Biochemist: The target is a SnoaL-like domain-containing protein from Ectothiorhodospiraceae, possibly just one domain of it: MCYLLSKLPAAKRLTSRKSQPDGALMKHTEQFLREFNEAWAREDAAAILAAVTDDIRFRMANEAGVGSKEDFAKVLNDMQGSGNTFELAIDRVIVGDGQAAVNGEMRMTDTSGQKKIYAFCDIYTLRGDKISEMMAYVMEKAAS

The starting nanobody, numbered sequentially along the chain, is: EVQLVESGGGLVQAGGSLRLSCVASGITIDNHSMAWYRQPPGNERDWVATISPKKTAYADSVKGRFTVSRDNAKNTLYLQMNSLEPEDTATYYCWDNRAKIWGQGTLVTVSS

Predicted complex (target, then binder):
Amino acid sequence: MCYLLSKLPAAKRLTSRKSQPDGALMKHTEQFLREFNEAWAREDAAAILAAVTDDIRFRMANEAGVGSKEDFAKVLNDMQGSGNTFELAIDRVIVGDGQAAVNGEMRMTDTSGQKKIYAFCDIYTLRGDKISEMMAYVMEKAAS
Amino acid sequence: EVQLVESGGGLVQAGGSLRLSCVASGITIDNHSMAWYRQPPGNERDWVATISPKKTAYADSVKGRFTVSRDNAKNTLYLQMNSLEPEDTATYYCWDNRAKIWGQGTLVTVSS
Repeated sequence: MCYLLSKLPAAKRLTSRKSQPDGALMKHTEQFLREFNEAWAREDAAAILAAVTDDIRFRMANEAGVGSKEDFAKVLNDMQGSGNTFELAIDRVIVGDGQAAVNGEMRMTDTSGQKKIYAFCDIYTLRGDKISEMMAYVMEKAAS
Repeated sequence: EVQLVESGGGLVQAGGSLRLSCVASGITIDNHSMAWYRQPPGNERDWVATISPKKTAYADSVKGRFTVSRDNAKNTLYLQMNSLEPEDTATYYCWDNRAKIWGQGTLVTVSS
């Protein structure tokens, strides 16, 4: 009995690797990422840091990245305290197996009242219920 | 006027404890994301601890020794610092991310 079960080809089971995520898990992950991005719009470093792993790897696509929560906290400190305000518009949340993408727009109003619009696309790696990697692509849009 | 005022710093021997306070005025800090930072002499301001409505986070160097908390009735953020080491010597600053303001700092000196 055990001999025949050990002969069952695990490789043939690997051909069914196209299992779909549980719909409840995808909905939970989508809501988590929406809340995470809202925390960025508020410049809420406490909420951002609570959502990432201790070994978070964070990178803006055009810059060198950081590989610890302590260094990530310093990056957030440098990005905050600007006096700018932000409005978030999420277009899509795409959830895969252990990875996700979010794209949308961030509308900034500076202290002089001037407005800028940024298009963004962020790529995430998730571990458990936290973010372990984040790569951010951000582009300024032309004023309309 | 919105202000954060830190207090409770001072000279303490290694192994000792201190409790820092950050009293807010002009805002209510209930449900704000807030943090403690520290600036060692001659160095950059480093993250210490963060409190959100449902989460806390700590720098690795202070985990297990420091505890961030808040008392909404007193509109005050706290940092309990235990088992202090000379490397903890710094000016400690309170940060409120909603209001985007820093306190003026309180000096902690840990002697060996």

Structural biologist: Every structure here is computed, and each verdict on binding comes from those modelled interfaces rather than from measurement.

Biochemist: The first mutant has S to A at position 33 in CDR1 and S to D at position 52 in CDR2. S33 hydrogen-bonds to target D44, and S52 rests against target A46. Is it expected to keep, gain or lose binding?

Structural biologist: It is likely to lose a great deal, and no reliable complex emerges. Alanine cannot make the hydrogen bond, and aspartate brings charge to a nonpolar contact, but either could be responsible. The starting design remains the reference.

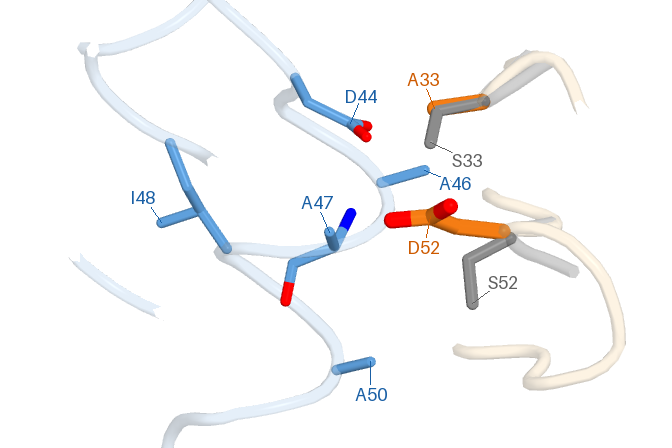
S33A and S52D overlaid on the reference pose near target D44 and A46, with old side chains gray, new ones orange and target residues blue. These views use one predicted model apiece and draw its polar contacts as dashes; the text counts only contacts that most of the models share.

Biochemist: Is S to D at position 52 alone, against target A46, a stronger binder?

Structural biologist: No, it is predicted to be much weaker, again with no dependable pose. This mutation is enough to do the damage, perhaps through its added size or its charge near target D44.

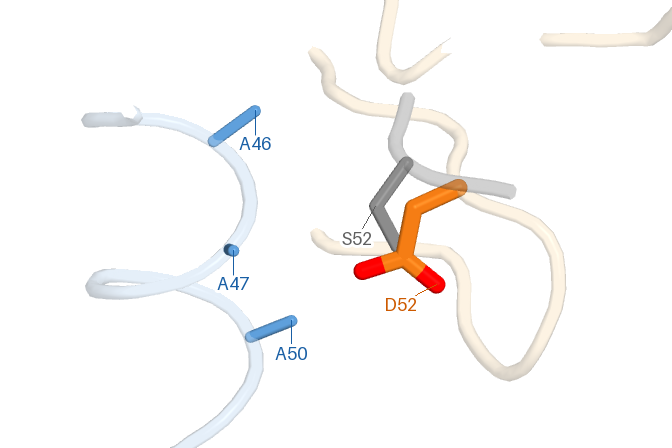
S52D beside target A46, A47 and A50.

Biochemist: Would S to R at position 52, putting the opposite charge by target A46, outcompete the reference?

Structural biologist: No, plausibly it would lose heavily, and the model cannot place it with confidence. Since both charges fail, I suspect there is little room for more than serine.

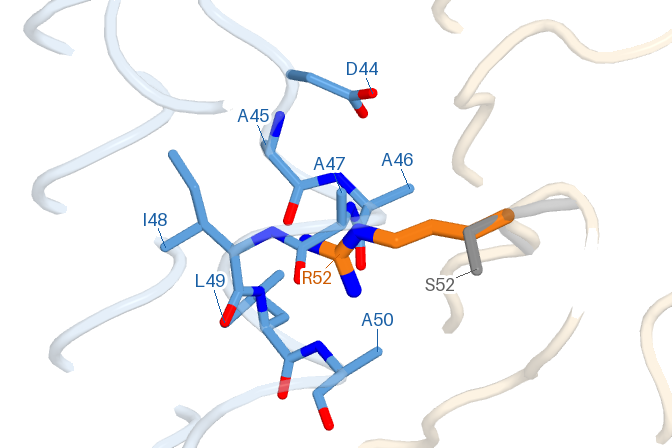
S52R overlaid on the reference pose, with target D44 through A50.

Biochemist: Take S to Y at position 52, by target A46, with K to L at position 100 in CDR3, where lysine forms a salt bridge with target E43. Is the target held more firmly?

Structural biologist: No, far less firmly in the prediction, which settles on no clear pose. Tyrosine may crowd the helix and leucine cannot form the salt bridge, though their effects are inseparable here.

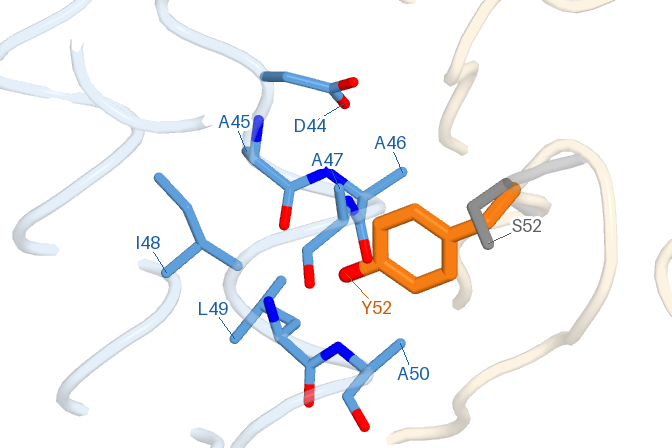
S52Y overlaid on the reference pose, with target D44 through A50.

Biochemist: In CDR2, K55 touches target A50 and A57 touches target L49. Is K to V at position 55 with A to F at position 57 favourable?

Structural biologist: No, it is predicted to be unfavourable. V55 still meets A50, and F57 reaches target L49 and K69. But the pose shifts, and although binder K100 gains a hydrogen bond to the target's R42 backbone, framework W47 loses L49 and K69. The phenylalanine may be displacing that tryptophan, though the valine could also contribute.

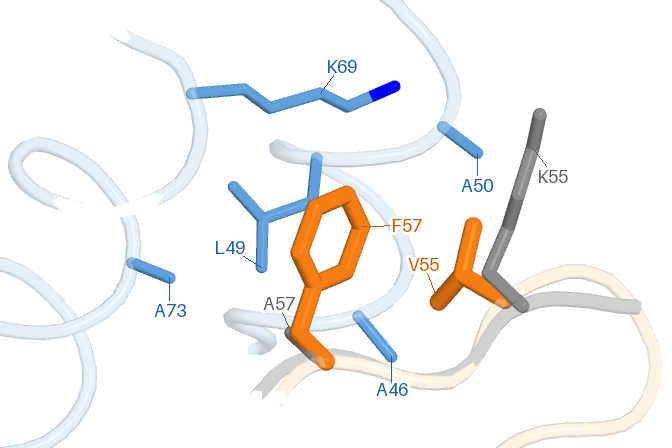
K55V and A57F near target L49, A50 and K69, with the reference overlaid on the mutant's pose.

Biochemist: A59 in CDR2 lies against target E70. Would A to N at position 59 be preferred over the reference?

Structural biologist: No, neither is predicted to bind better. N59 keeps the contact and hydrogen-bonds to E70, while binder D60 loses its backbone hydrogen bond to that same glutamate. It looks like an even trade, and the reference stays.

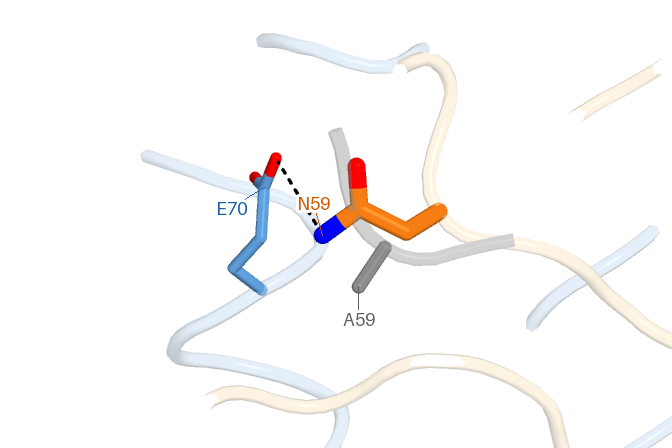
A59N beside target E70.

Biochemist: What is expected from S to I at position 33 with S to Q at position 52, replacing the serines that meet target D44 and A46?

Structural biologist: A large predicted loss of binding, with no trustworthy pose. Isoleucine cannot hydrogen-bond through its side chain, and glutamine is another larger residue at 52. Crowding would fit, but neither mutation is isolated.

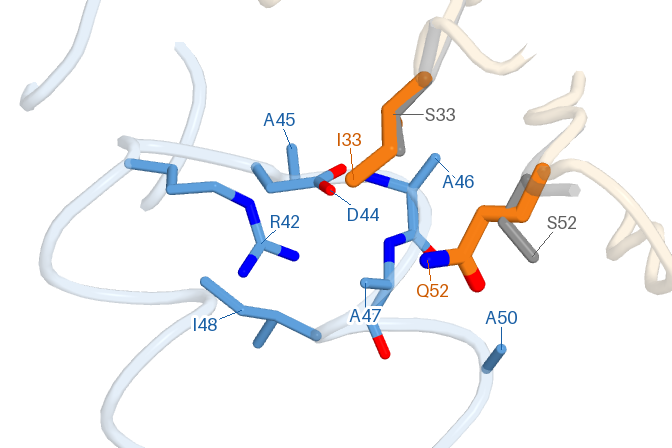
S33I and S52Q overlaid on the reference pose near target D44, A45 and A46.

Biochemist: I51 in CDR2 only grazes target A46. Does I to W at position 51 make a stronger binder?

Structural biologist: No, a much weaker one by prediction, with no well-defined complex. Target contacts don't explain it. This position usually faces into a nanobody's core, so tryptophan may distort CDR2.

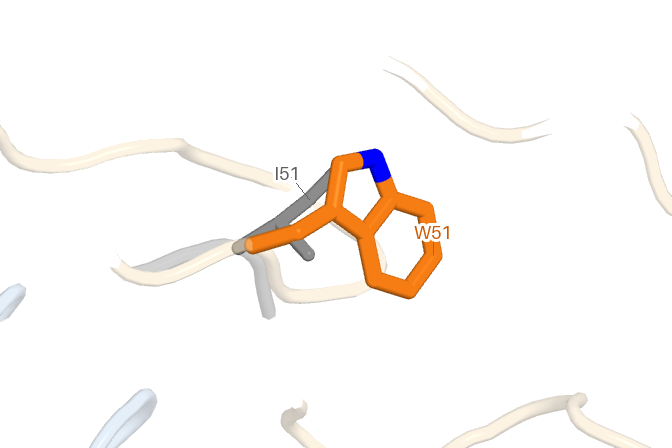
I51W overlaid on the reference pose, with no target residue close enough to draw.

Biochemist: Would S to R at position 33, where serine hydrogen-bonds to target D44, outcompete the reference?

Structural biologist: No, it is predicted to lose badly, and its placement is uncertain. Arginine could in principle pair with aspartate, but it is probably too long for this spot.

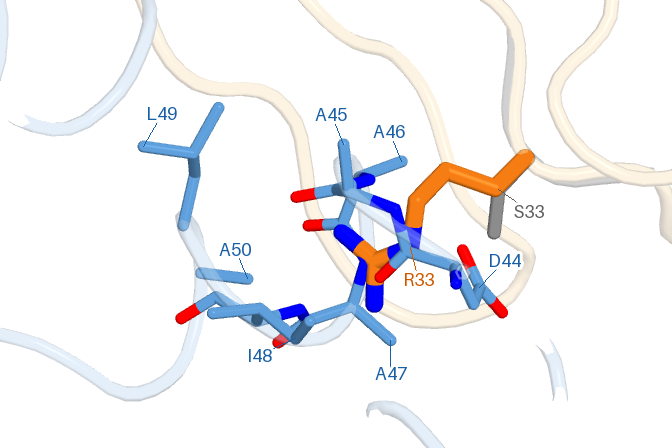
S33R overlaid on the reference pose, with target D44 through A50.

Biochemist: Now N to G at position 31 with S to N at position 33, both in CDR1. N31 has no consistent target contact, and S33 has its bond to target D44. Is the target held more firmly?

Structural biologist: Yes, much more firmly in the model, and this becomes the reference. N33 hydrogen-bonds to the backbone of target E43, while G31 makes no lasting contact. Binder A57 picks up target A46, and binder D60 loses its backbone bond to target E70. Asparagine may have the right reach for the target's loop, and glycine may let CDR1 adjust, so the credit belongs to the pair.

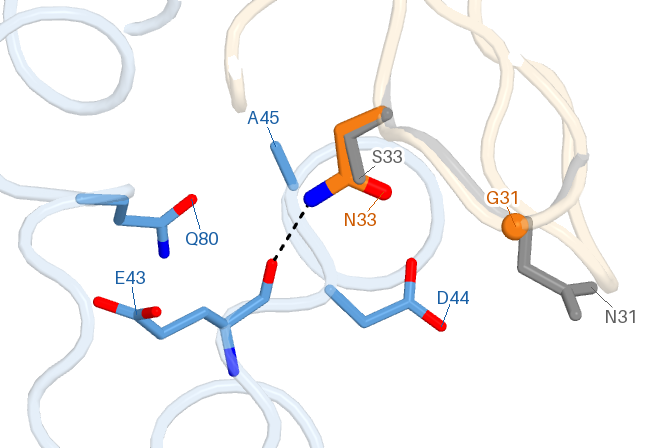
N31G and S33N near target E43, D44 and A45, with the earlier binder overlaid on the mutant's pose.

Biochemist: Is I to V at position 51, on the fringe of target A46, favourable?

Structural biologist: It is predicted to be neutral, so we keep isoleucine. Valine also just brushes A46, and binder T50 adds a contact with target L49. A similar branched side chain probably preserves the loop's shape.

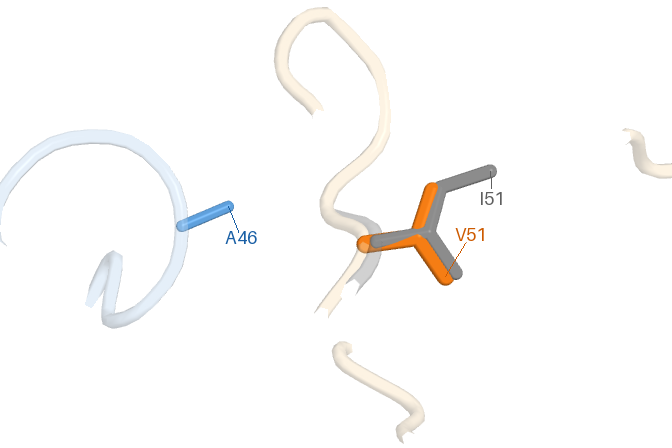
I51V near target A46.

Biochemist: N97 in CDR3 now makes only glancing contact with target N77, Q80 and G81. Would N to Y at position 97 be preferred?

Structural biologist: Yes, it is predicted to bind better, and it becomes the reference. Y97 lies against target A45 and N77 and hydrogen-bonds to N77. Binder K100 moves its hydrogen bond from the backbone of target N77 to that of D78. The ring probably fills space that asparagine leaves open, while still offering a polar group.

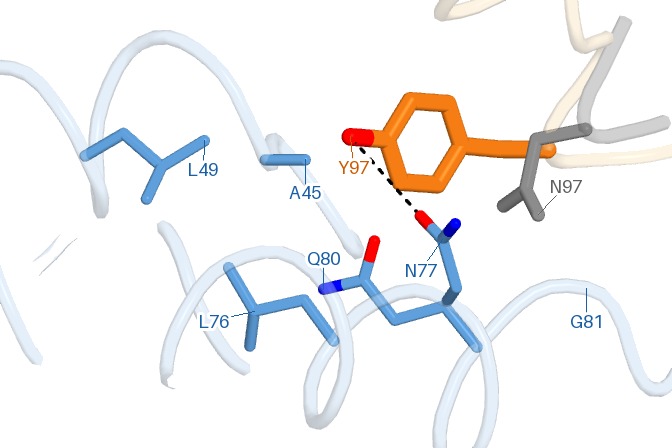
N97Y among target A45, L76, N77 and Q80.

Biochemist: Consider N to S at position 33 with Y to N at position 97. N33 bonds to the target's E43 backbone, and Y97 meets target A45 and N77. Should binding hold, rise or fall?

Structural biologist: It is predicted to fall sharply, so both residues stay. S33 only skims target E43, D44 and A45, and N97 touches Q80. G31 is still present, so it cannot sustain the gains alone. The drop seems larger than the tyrosine's benefit, suggesting that N33 matters too.

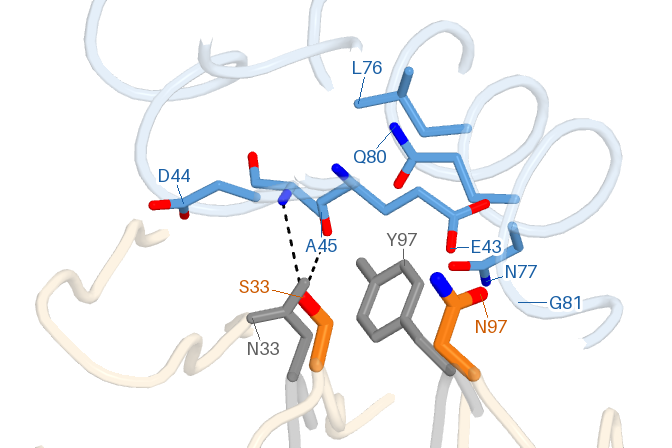
N33S and Y97N with target E43, D44, A45, N77 and Q80.

Biochemist: K55 in CDR2 now sits against target A46 and A47. Is the mutant with K to Y at position 55 a stronger binder?

Structural biologist: Yes, it is predicted to be stronger, and it is our new reference. Y55 touches the same two alanines, and binder D60 regains its backbone bond to target E70. A flat ring probably covers those methyl groups better than a flexible, charged lysine.

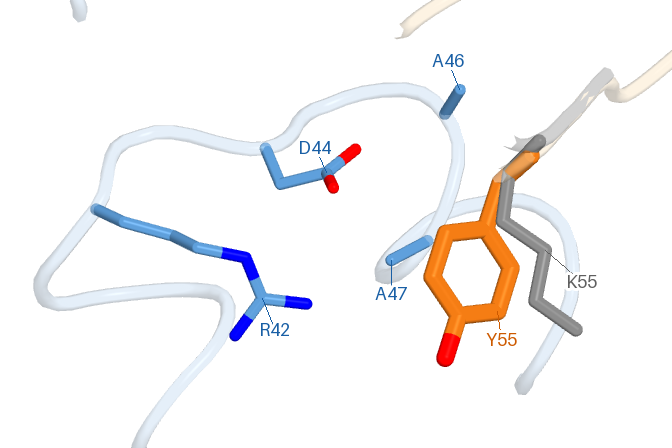
K55Y beside target A46 and A47, with R42 and D44 nearby.

Biochemist: In CDR2, T56 lightly touches target A46 and A50, and A57 contacts target L49. Would T to V at position 56 with A to F at position 57 outcompete the reference?

Structural biologist: No, plausibly it would lose by a wide margin, and no convincing pose is found. Both mutants carrying F57 fare worse, which suggests limited room there, though it never appears alone.

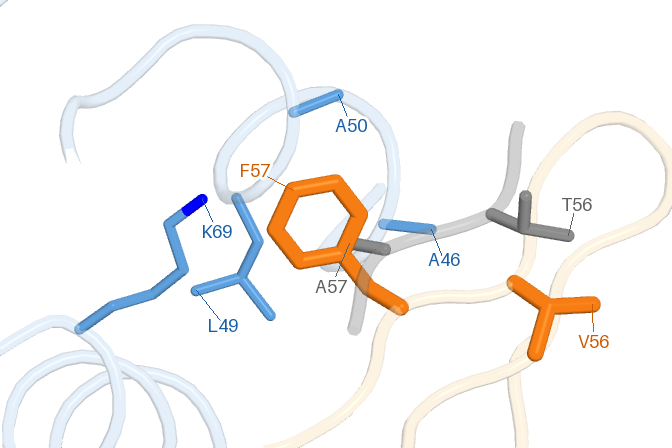
T56V and A57F overlaid on the reference pose near target A46, L49, A50 and K69.

Biochemist: T50 in CDR2 nestles against target A45 and A46. Does T to L at position 50 hold the target more firmly?

Structural biologist: No, much less firmly according to the prediction. Leucine touches the same alanines, so the contacts don't explain the loss. Its extra bulk may spoil a close fit.

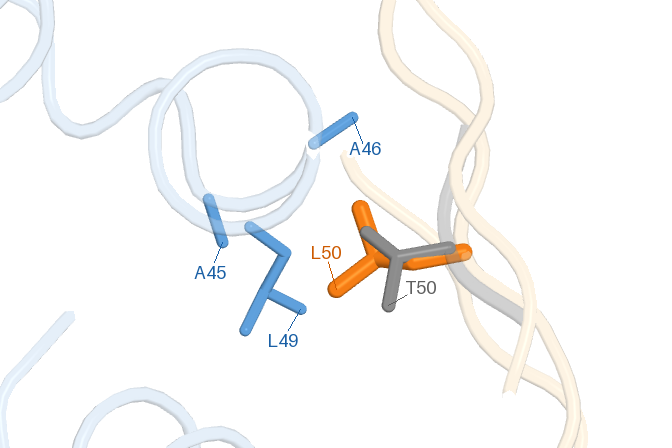
T50L beside target A45, A46 and L49.

Biochemist: Which design comes out best, and what does this target want?

Structural biologist: The best carries N31G, S33N, K55Y and N97Y, and is predicted to bind far better than the start, with a confidently modelled interface: EVQLVESGGGLVQAGGSLRLSCVASGITIDGHNMAWYRQPPGNERDWVATISPKYTAYADSVKGRFTVSRDNAKNTLYLQMNSLEPEDTATYYCWDYRAKIWGQGTLVTVSS

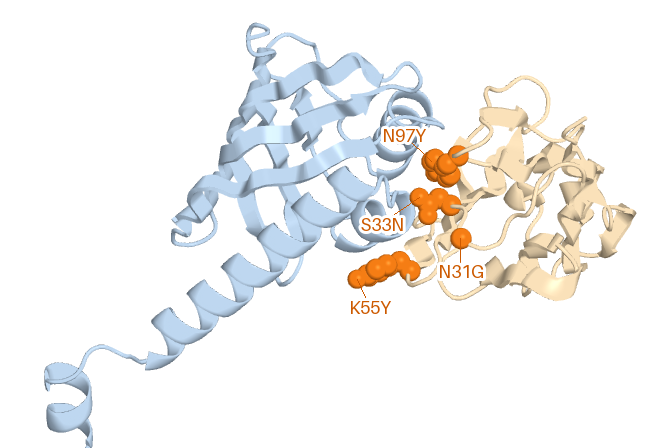
The final complex, with the target pale blue, the binder pale orange and side chains that differ from the start as orange spheres.

Structural biologist: Against the target's alanine-rich helix, the predictions favor small binder residues: T50 on A45 and A46, S52 hydrogen-bonding to D44, and A57 on L49. Tyrosine suits binder position 55, over target A46 and A47, and position 97, against A45. They also favor N33, accompanied by G31, for reaching the target's E43 backbone.

The framework carries much of the rest. Binder W47 spans target L49, K69, E70 and A73, and Y37 meets A73 and N77, while binder D46 and K63 form salt bridges with target K74 and D54 respectively. In CDR3, W95 engages target N77, R98 meets S82, and K100 bonds to the backbone of D78 and Q80. Of these binder positions only 100 is varied, and never alone, so their importance is inferred from contacts.

The predictions disfavor larger residues at binder position 52, leucine at 50, tryptophan at 51, arginine at 33 and probably phenylalanine at 57, while V51 and N59 offer no advantage. They favor keeping the close-fitting positions small and adding aromatic rings only where there appears to be room.